Designing a minibinder against a pterin diphosphokinase

This site on 2-amino-4-hydroxy-6-hydroxymethyldihydropteridine diphosphokinase poses a problem of mixed chemistry. Its strands carry aspartates, while the surrounding loops offer arginines, aromatic rings and aliphatic side chains. A binder must accommodate both signs of charge close to nonpolar surfaces.

Target sequence: MKLKRKHLAAEAFLSLGSNIEDRLAHLKEALELLEKDQEILLEKISSVYETAPVGYINQHPFLNVVVKITTSLKPFALLEHLQEIERAGGREREIRWGPRTIDLDILLYNNENINLEHLQIPHPRMFERGFVLIPFYEIEPGYQFSDGKSIVQYIEELTNKEGVQKWKSSFGEDE

The starting design is a helical minibinder of 81 residues: SYKNLTPEELMKFLAKEKDKKRDAMYWAYPGSEDNIKAAQALEEFKALLEDILETGAVELSPEQRAITELHLKITKMMLGQ

This is the structural model for those sequences.
């Protein structure tokens, strides 16, 4: 096993989502690109979850994963790297200024609070969304947030946590 | 508005505006006021794309036109259309 152990590293959590076919292929490509970066170590990857369409607009359903990483990238450099993955799709073929097929978002970076125009950590919406909290719970069931609340408390506070289901054509190793 | 942009500036503008609107729609809680506002912004963006394609006010290359049509297709999908 070859773990990247350069530089003492920050702990970060990311959300990955895709609703453009092939959804699973897009998630796999993004994870591959993350793994290839020498300054990123994928520590944990959740199962793939699907959100039932509800609410005002019926979008094509998303597939989502949450990942835990260790990284030497500072928060803005990490954001820039994620944005590059979103643009490229992981192949040498690019469509300049085309639409994204994958969404990568920083949820947490250590215990930092960052509130910049182009970067907010914790992600301001993460505590409202089951497609984040449920996969997060899978990989970190005992996680304690800096406000003293547990992941279970946040899940119990969700107003519509029903509709997020584990997707049975899942990829991926456990732990 | 967009009519004073070069074709390349317009393509960059469309991609960035689409990303912002996609993020707003993606993260907004279904049925919330934020969700409704995000959907309204996407409807306006759809109308902008349609105007660009219909009027030809900015002369796009065939490749740029195809990318603009792809933005429109995906915007419609996000609106459930």
């Amino acid at each position: 096993m070859k773990l990247k152990r350069k530089h003492l590293a920050a702990e970060a959590f990311l959300s990955l989502g895709s609703n453009i076919e092939d959804r699973l292929a897009h998630l796999k490509e993004a994870l591959e690109l993350l793994e290839k970066d020498q300054e990123i170590l994928l520590e944990k990857i959740s199962s793939v979850y699907e959100t039932a369409p509800v609410g005002y607009i019926n979008q094509h359903p998303f597939l989502n994963v949450v990942v835990k990483i260790t990284t030497s990238l500072k928060p803005f450099a990490l954001l820039e790297h994620l944005q590059e993955i979103e643009r490229a799709g992981g192949r040498e073929r690019e469509i300049r200024w085309g639409p994204r097929t994958i969404d990568l978002d920083i949820l947490l970076y250590n215990n930092e609070n960052i509130n910049l125009e182009h970067l907010q950590i914790p992600h301001p919406r993460m505590f409202e969304r089951g497609f984040v909290l449920i996969p997060f719970y899978e990989i970190e069931p005992g996680y304690q947030f800096s406000d003293g609340k547990s992941i279970v408390q946040y899940i119990e506070e969700l107003t519509n946590k029903e509709g997020v289901q584990k997707w049975k054509s899942s990829f991926g190793e456990d732990e | 508005s967009y009519k004073n942009l070069t074709p390349e500036e317009l393509m960059k503008f469309l991609a960035k505006e689409k990303d912002k609107k996609r993020d707003a729609m993606y993260w907004a809680y279904p049925g919330s006021e934020d969700n409704i506002k995000a959907a309204q912004a996407l409807e306006e963006f759809k109308a902008l794309l349609e105007d660009i394609l219909e009027t030809g006010a900015v002369e796009l290359s065939p490749e740029q036109r195809a990318i603009t049509e792809l933005h429109l297709k995906i915007t419609k999908m996000m609106l459930g259309q």

All structures and effects on binding here are computed rather than measured. Each candidate makes one swap in the binder and is compared with the baseline, the best design so far.

Problem: I'm curious whether His71→Thr, in helix 3, leaves the target bound more firmly than the starting design does. Does it?

Solution: No, the prediction is less firmly, and His71 stays. The histidine hydrogen-bonds to the backbone of target Trp97 and rests against target Gly98 and Pro99. Threonine may be too short to do the same, but this candidate's pose is too uncertain to show what happens.

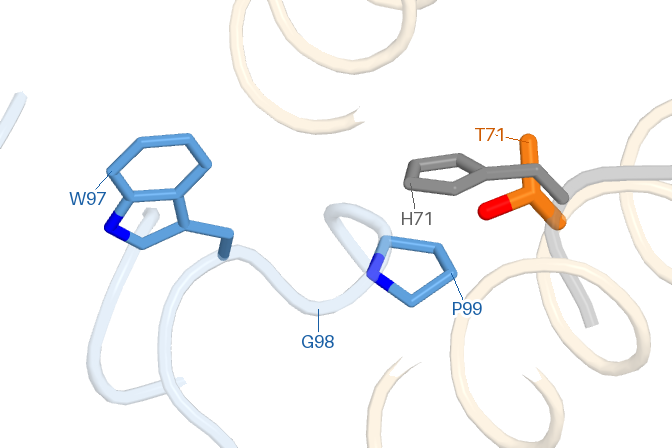
His71→Thr beside target Trp97, Gly98 and Pro99, with the old side chain gray, the new one orange and target residues blue. Only one of the repeated predictions is pictured each time, with dashes for its possible hydrogen bonds; only those that persist from model to model count as bonds in the text.

Problem: Does Leu70→Phe, in helix 3, leave binding unchanged?

Solution: Yes, predicted binding is essentially unchanged, so Leu70 remains. Either side chain lies against target Pro99, and the larger ring finds no new partner. Elsewhere, binder Glu8 loses its hydrogen bond to target Trp97 and binder Ile36 leaves target Tyr56, at no evident cost.

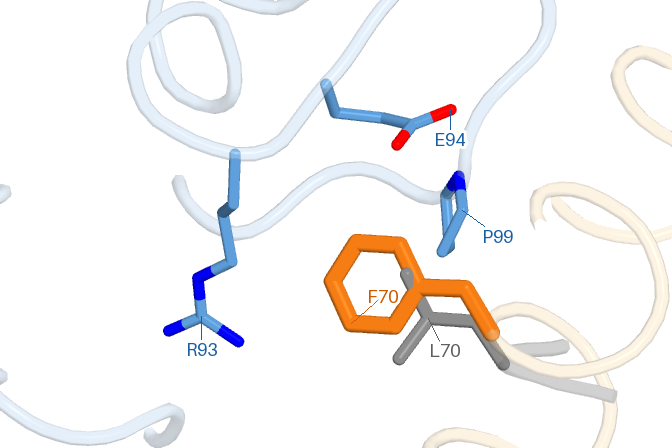
Leu70→Phe with target Arg93, Glu94 and Pro99.

Problem: Can you say whether Lys18→Asn, in helix 1, raises binding?

Solution: It does in the prediction, and Asn18 joins the baseline. Lysine only grazes target Pro99, whereas asparagine settles against it and hydrogen-bonds to the backbone of target Arg100. A short, neutral amide plausibly suits this backbone better than a long cation next to an arginine. Other contacts shift too: binder Trp27 gains a backbone hydrogen bond with target Arg125, while binder Asp34 loses its salt bridge to that residue.

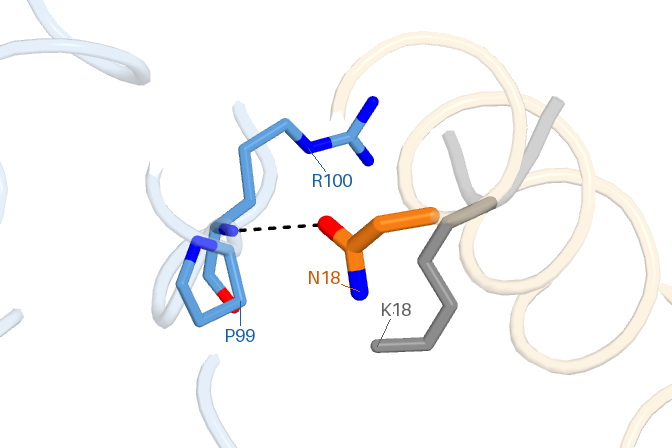
Lys18→Asn with target Pro99 and Arg100.

Problem: Would the Tyr26→Lys candidate, altered in helix 1, bind better or worse than the baseline?

Solution: Neither; it is modelled as about the same and is not carried forward. Tyrosine touches target Gly17, Phe62, Asp103 and Phe131 and hydrogen-bonds to target Asn64. Lysine gives up Gly17 and Asn64 but forms salt bridges with target Asp103 and Asp105, plus a backbone hydrogen bond with target Arg129. On this baseline, the gains and losses appear to cancel.

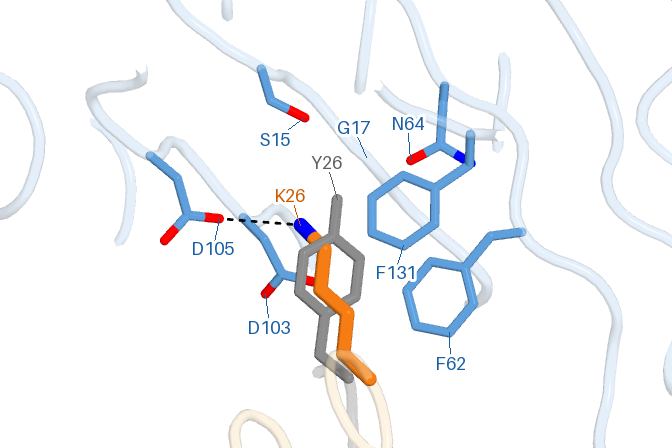
Tyr26→Lys with target Phe62, Asn64, Asp103, Asp105 and Phe131.

Problem: Hypothetically, would Met77→Lys, in helix 3, make binding worse or better?

Solution: Neither is predicted, and Met77 stays. Both residues lean on target Ile20, lysine presumably through its hydrocarbon stem. Contacts gained elsewhere, including the salt bridge from binder Asp34 to target Arg125, bring no clear benefit.

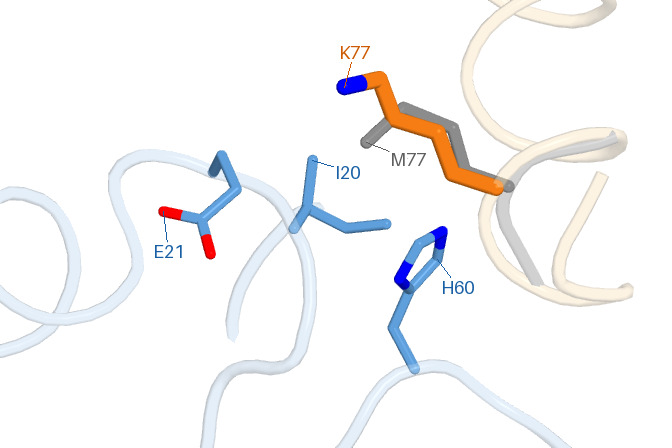
Met77→Lys with target Ile20, Glu21 and His60.

Problem: Before I put Ile74→His on the order sheet, does this helix 3 swap hurt binding?

Solution: No, it is predicted to help, and His74 enters the baseline. Histidine covers target Ile20 and Pro99, just as isoleucine does. Binder Asp34 regains its salt bridge with target Arg125, but that also happens in the previous candidate without benefit, so the contacts do not explain the gain.

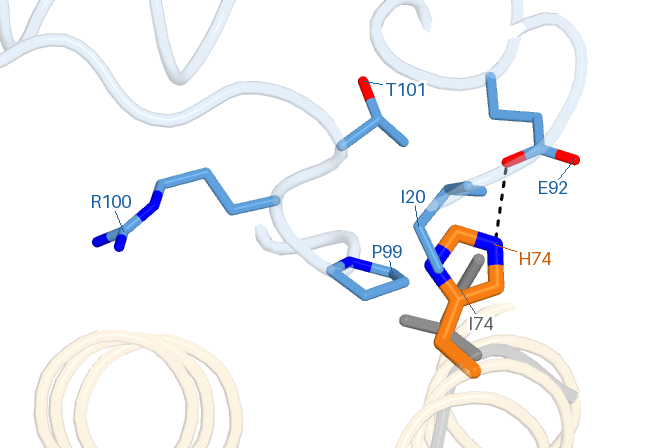
Ile74→His with target Ile20, Glu92, Pro99, Arg100 and Thr101.

Problem: I'd appreciate your insight on Met77→Gln: does it leave the target bound more firmly than the baseline does?

Solution: No, about as firmly in the computation, so methionine is kept. Glutamine preserves the contact with target Ile20 and adds a hydrogen bond to the backbone of target Glu21. That bond may merely replace one to water. As with lysine, a long side chain reaching Ile20 seems sufficient.

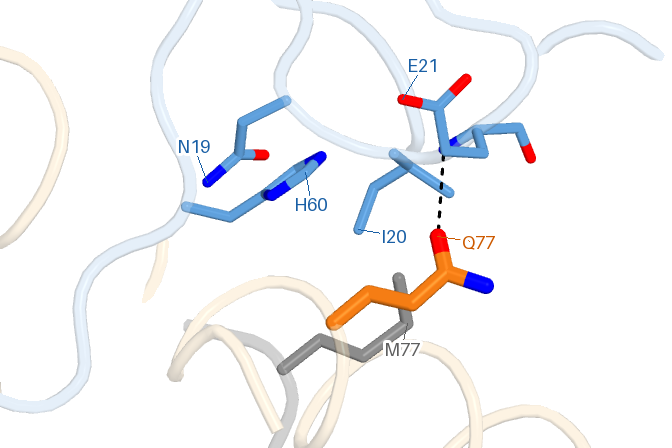
Met77→Gln with target Asn19, Ile20, Glu21 and His60.

Problem: Does His71→Ala leave binding unchanged?

Solution: No, predicted binding goes down, and the swap is dropped. Alanine loses the hydrogen bond to the backbone of target Trp97 and the contact with target Gly98, and hardly reaches target Pro99. Binder Asn18 also loses its bond to the backbone of target Arg100, suggesting that His71 helps position this loop for other binder residues.

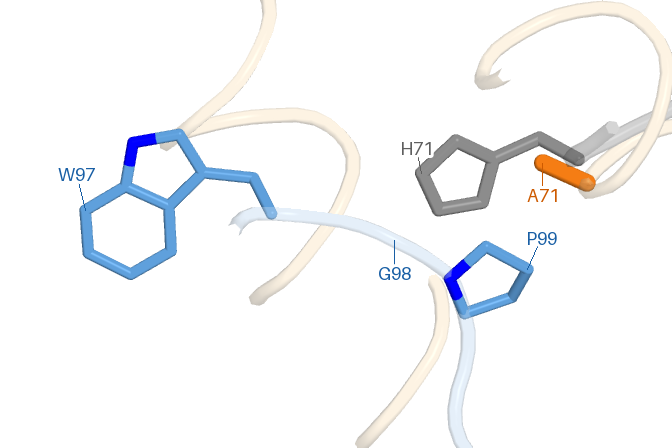
His71→Ala with target Trp97, Gly98 and Pro99.

Problem: Would you say that Asp19→Phe, in helix 1, raises binding?

Solution: It doesn't; computed binding is flat, and Asp19 stays. Its salt bridge with target Arg100 gives way to packing and a backbone hydrogen bond with the same residue, and binder Asp23 loses its own bridge there. Arginine can partner aromatic rings as well as carboxylates, which may make this an even trade.

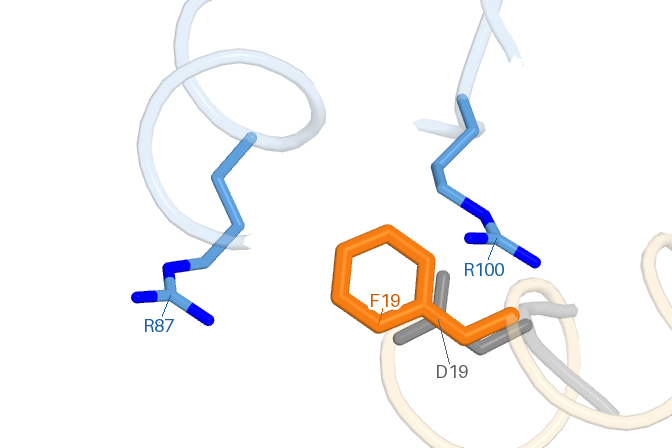
Asp19→Phe with target Arg87 and Arg100.

Problem: Would the Ile67→Glu candidate, altered in helix 3, bind better or worse than the baseline?

Solution: Worse, by prediction, so Ile67 is retained. Isoleucine sits against target Ile95, while glutamate touches both Ile95 and target Trp97. The extra contact does not compensate, probably because a carboxylate sheds water beside these nonpolar groups without gaining a charged partner.

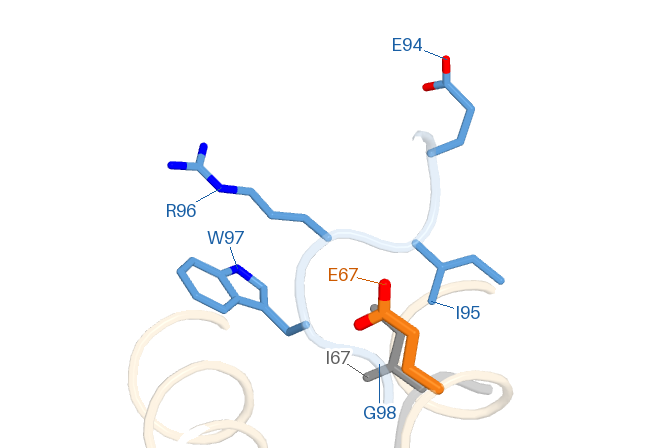
Ile67→Glu with target Glu94, Ile95, Arg96 and Trp97.

Problem: Suppose helix 1 carries Glu8→Met: is binding worse or better?

Solution: Neither better nor worse as modelled, and Glu8 remains. In this baseline the glutamate has no consistent partner, while methionine reaches target Trp97. Binder Met11, Lys12 and Ala15 already meet that tryptophan, so more cover may add little.

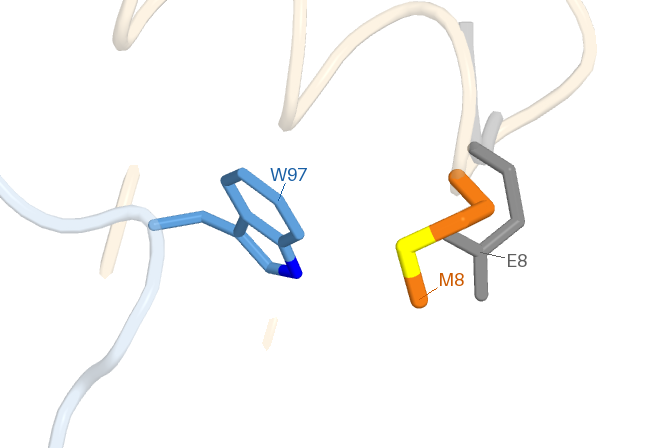
Glu8→Met with target Trp97.

Problem: Before I order His71→Pro, tell me: does it hurt binding?

Solution: Yes, predicted binding suffers badly, and the baseline stands. Proline still touches target Pro99 but loses target Gly98 and the hydrogen bond to the target's Trp97 backbone. Binder Asn18 also comes away from target Pro99 and Arg100. Proline lacks the backbone NH that a helix relies on, so distortion of helix 3 may explain why it fares worse than alanine.

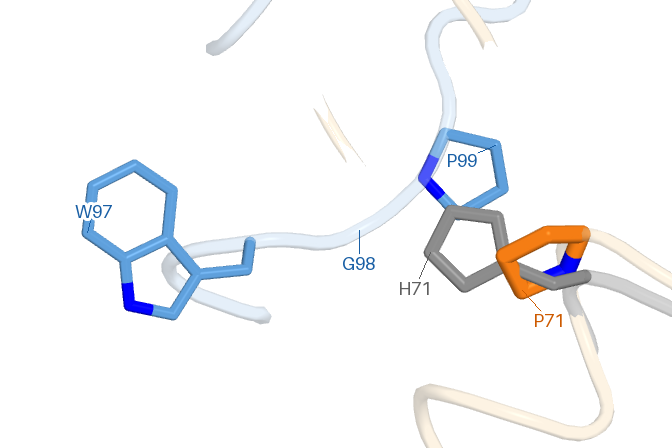
His71→Pro with target Trp97, Gly98 and Pro99.

Problem: I wonder about Tyr29→Gln, in the loop after helix 1: does it leave the target bound more firmly?

Solution: No, the expected hold is just as firm, and Tyr29 stays. Tyrosine lies against target Arg129 and Glu162 and hydrogen-bonds to target Thr159 and Asn160. Glutamine merely brushes target Glu128, Arg129 and Thr159, and binder Trp27 loses its backbone hydrogen bond with target Arg125. The lost contacts apparently contribute little on balance.

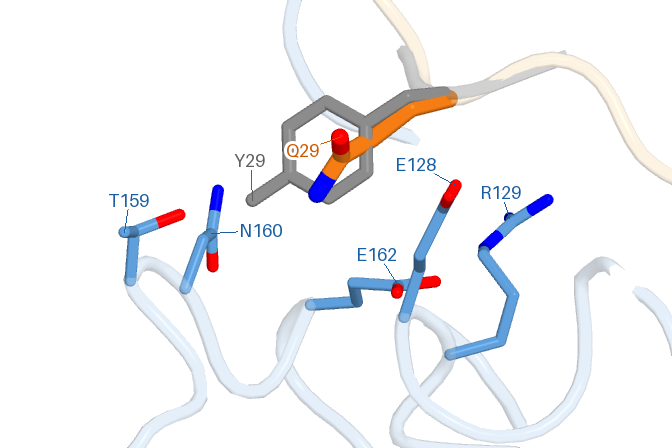
Tyr29→Gln with target Glu128, Arg129, Thr159, Asn160 and Glu162.

Problem: Does Tyr26→Lys, made on the baseline that now carries His74, leave binding unchanged?

Solution: No, predicted binding goes up, and Lys26 is adopted. Tyrosine's hydrogen bonds to target Ser15 and Asn64 disappear, as does its contact with target Gly17. Lysine keeps the packing against target Phe62, Asp103 and Phe131, and adds a salt bridge to target Asp105 and a backbone hydrogen bond with target Arg129. Binder Asp23 also no longer sits near the like charge of target Asp103, though it lies close to Asp105.

A nonpolar stem with a positive tip seems suited to this aromatic, acidic pocket. Yet the same swap is neutral with Ile74 in place, despite similar contacts. The benefit may depend on the rest of the binder, in a way the contacts leave unexplained.

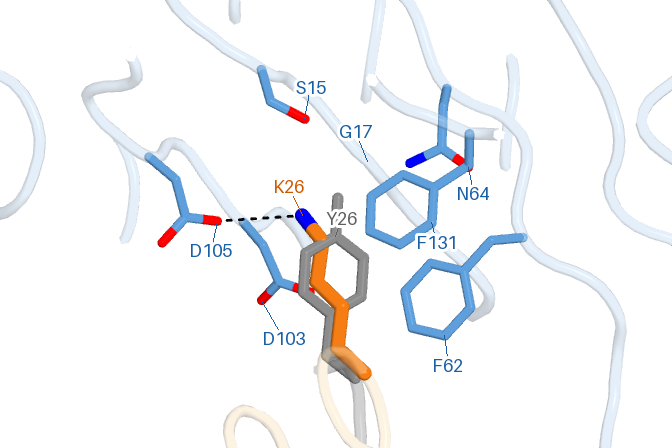
Tyr26→Lys with target Ser15, Phe62, Asn64, Asp103, Asp105 and Phe131.

Problem: Can you say whether His71→Tyr raises binding?

Solution: It doesn't; it lowers predicted binding, and His71 is kept. Tyrosine reproduces the hydrogen bond to the target's Trp97 backbone and the contacts with target Gly98 and Pro99. However, binder Ala15 loses Trp97, and binder Asn18 loses Pro99 and its bond to target Arg100. New packing by binder Asp19 and Met77 does not make up the difference. The larger ring may nudge the target loop away from helix 1.

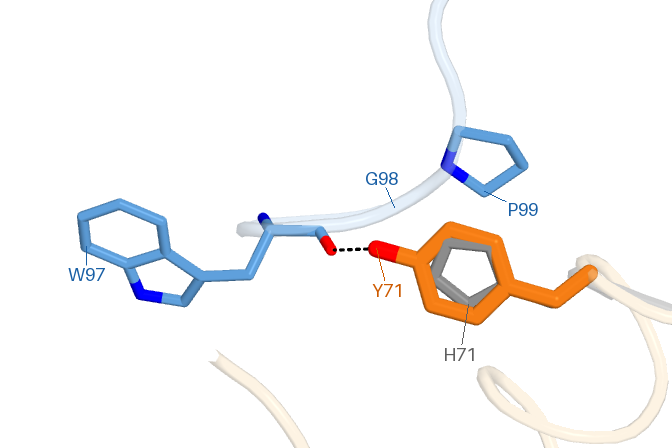
His71→Tyr with target Trp97, Gly98 and Pro99.

The best design combines Lys18→Asn, Ile74→His and Tyr26→Lys. It is predicted to bind far better than the start, and its interface is modelled with confidence.

Final sequence: SYKNLTPEELMKFLAKENDKKRDAMKWAYPGSEDNIKAAQALEEFKALLEDILETGAVELSPEQRAITELHLKHTKMMLGQ

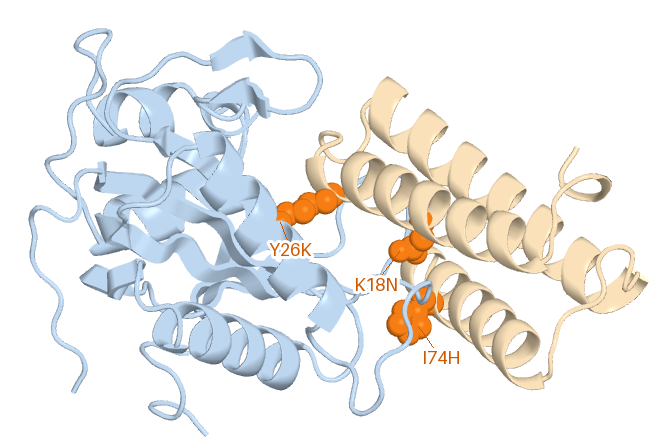
The whole final complex, with the target pale blue, the binder pale orange and the changed side chains Asn18, Lys26 and His74 as orange spheres.

What does this target want from a binder? The predictions favor a close fit around its loop from Ile95 to Arg100. On the binder, that means histidine at 71 and a short amide at 18, each hydrogen-bonding to the loop's backbone, and a nonpolar side chain at 67. Histidine is preferred to isoleucine at 74, and with it present, lysine is favored at 26, among the target's phenylalanines and aspartates. Binder Arg22, paired with target Asp103, and binder Trp27, set against target His123, Phe131 and Val132, also form much of the modelled interface, though no candidate tests them.

The predictions argue against a carboxylate at binder position 67 and against shrinking or enlarging His71, with proline the most damaging replacement. Binder positions 8, 19, 29, 70 and 77 tolerate the swaps tried without improving, so an added contact alone is no reason to expect tighter binding.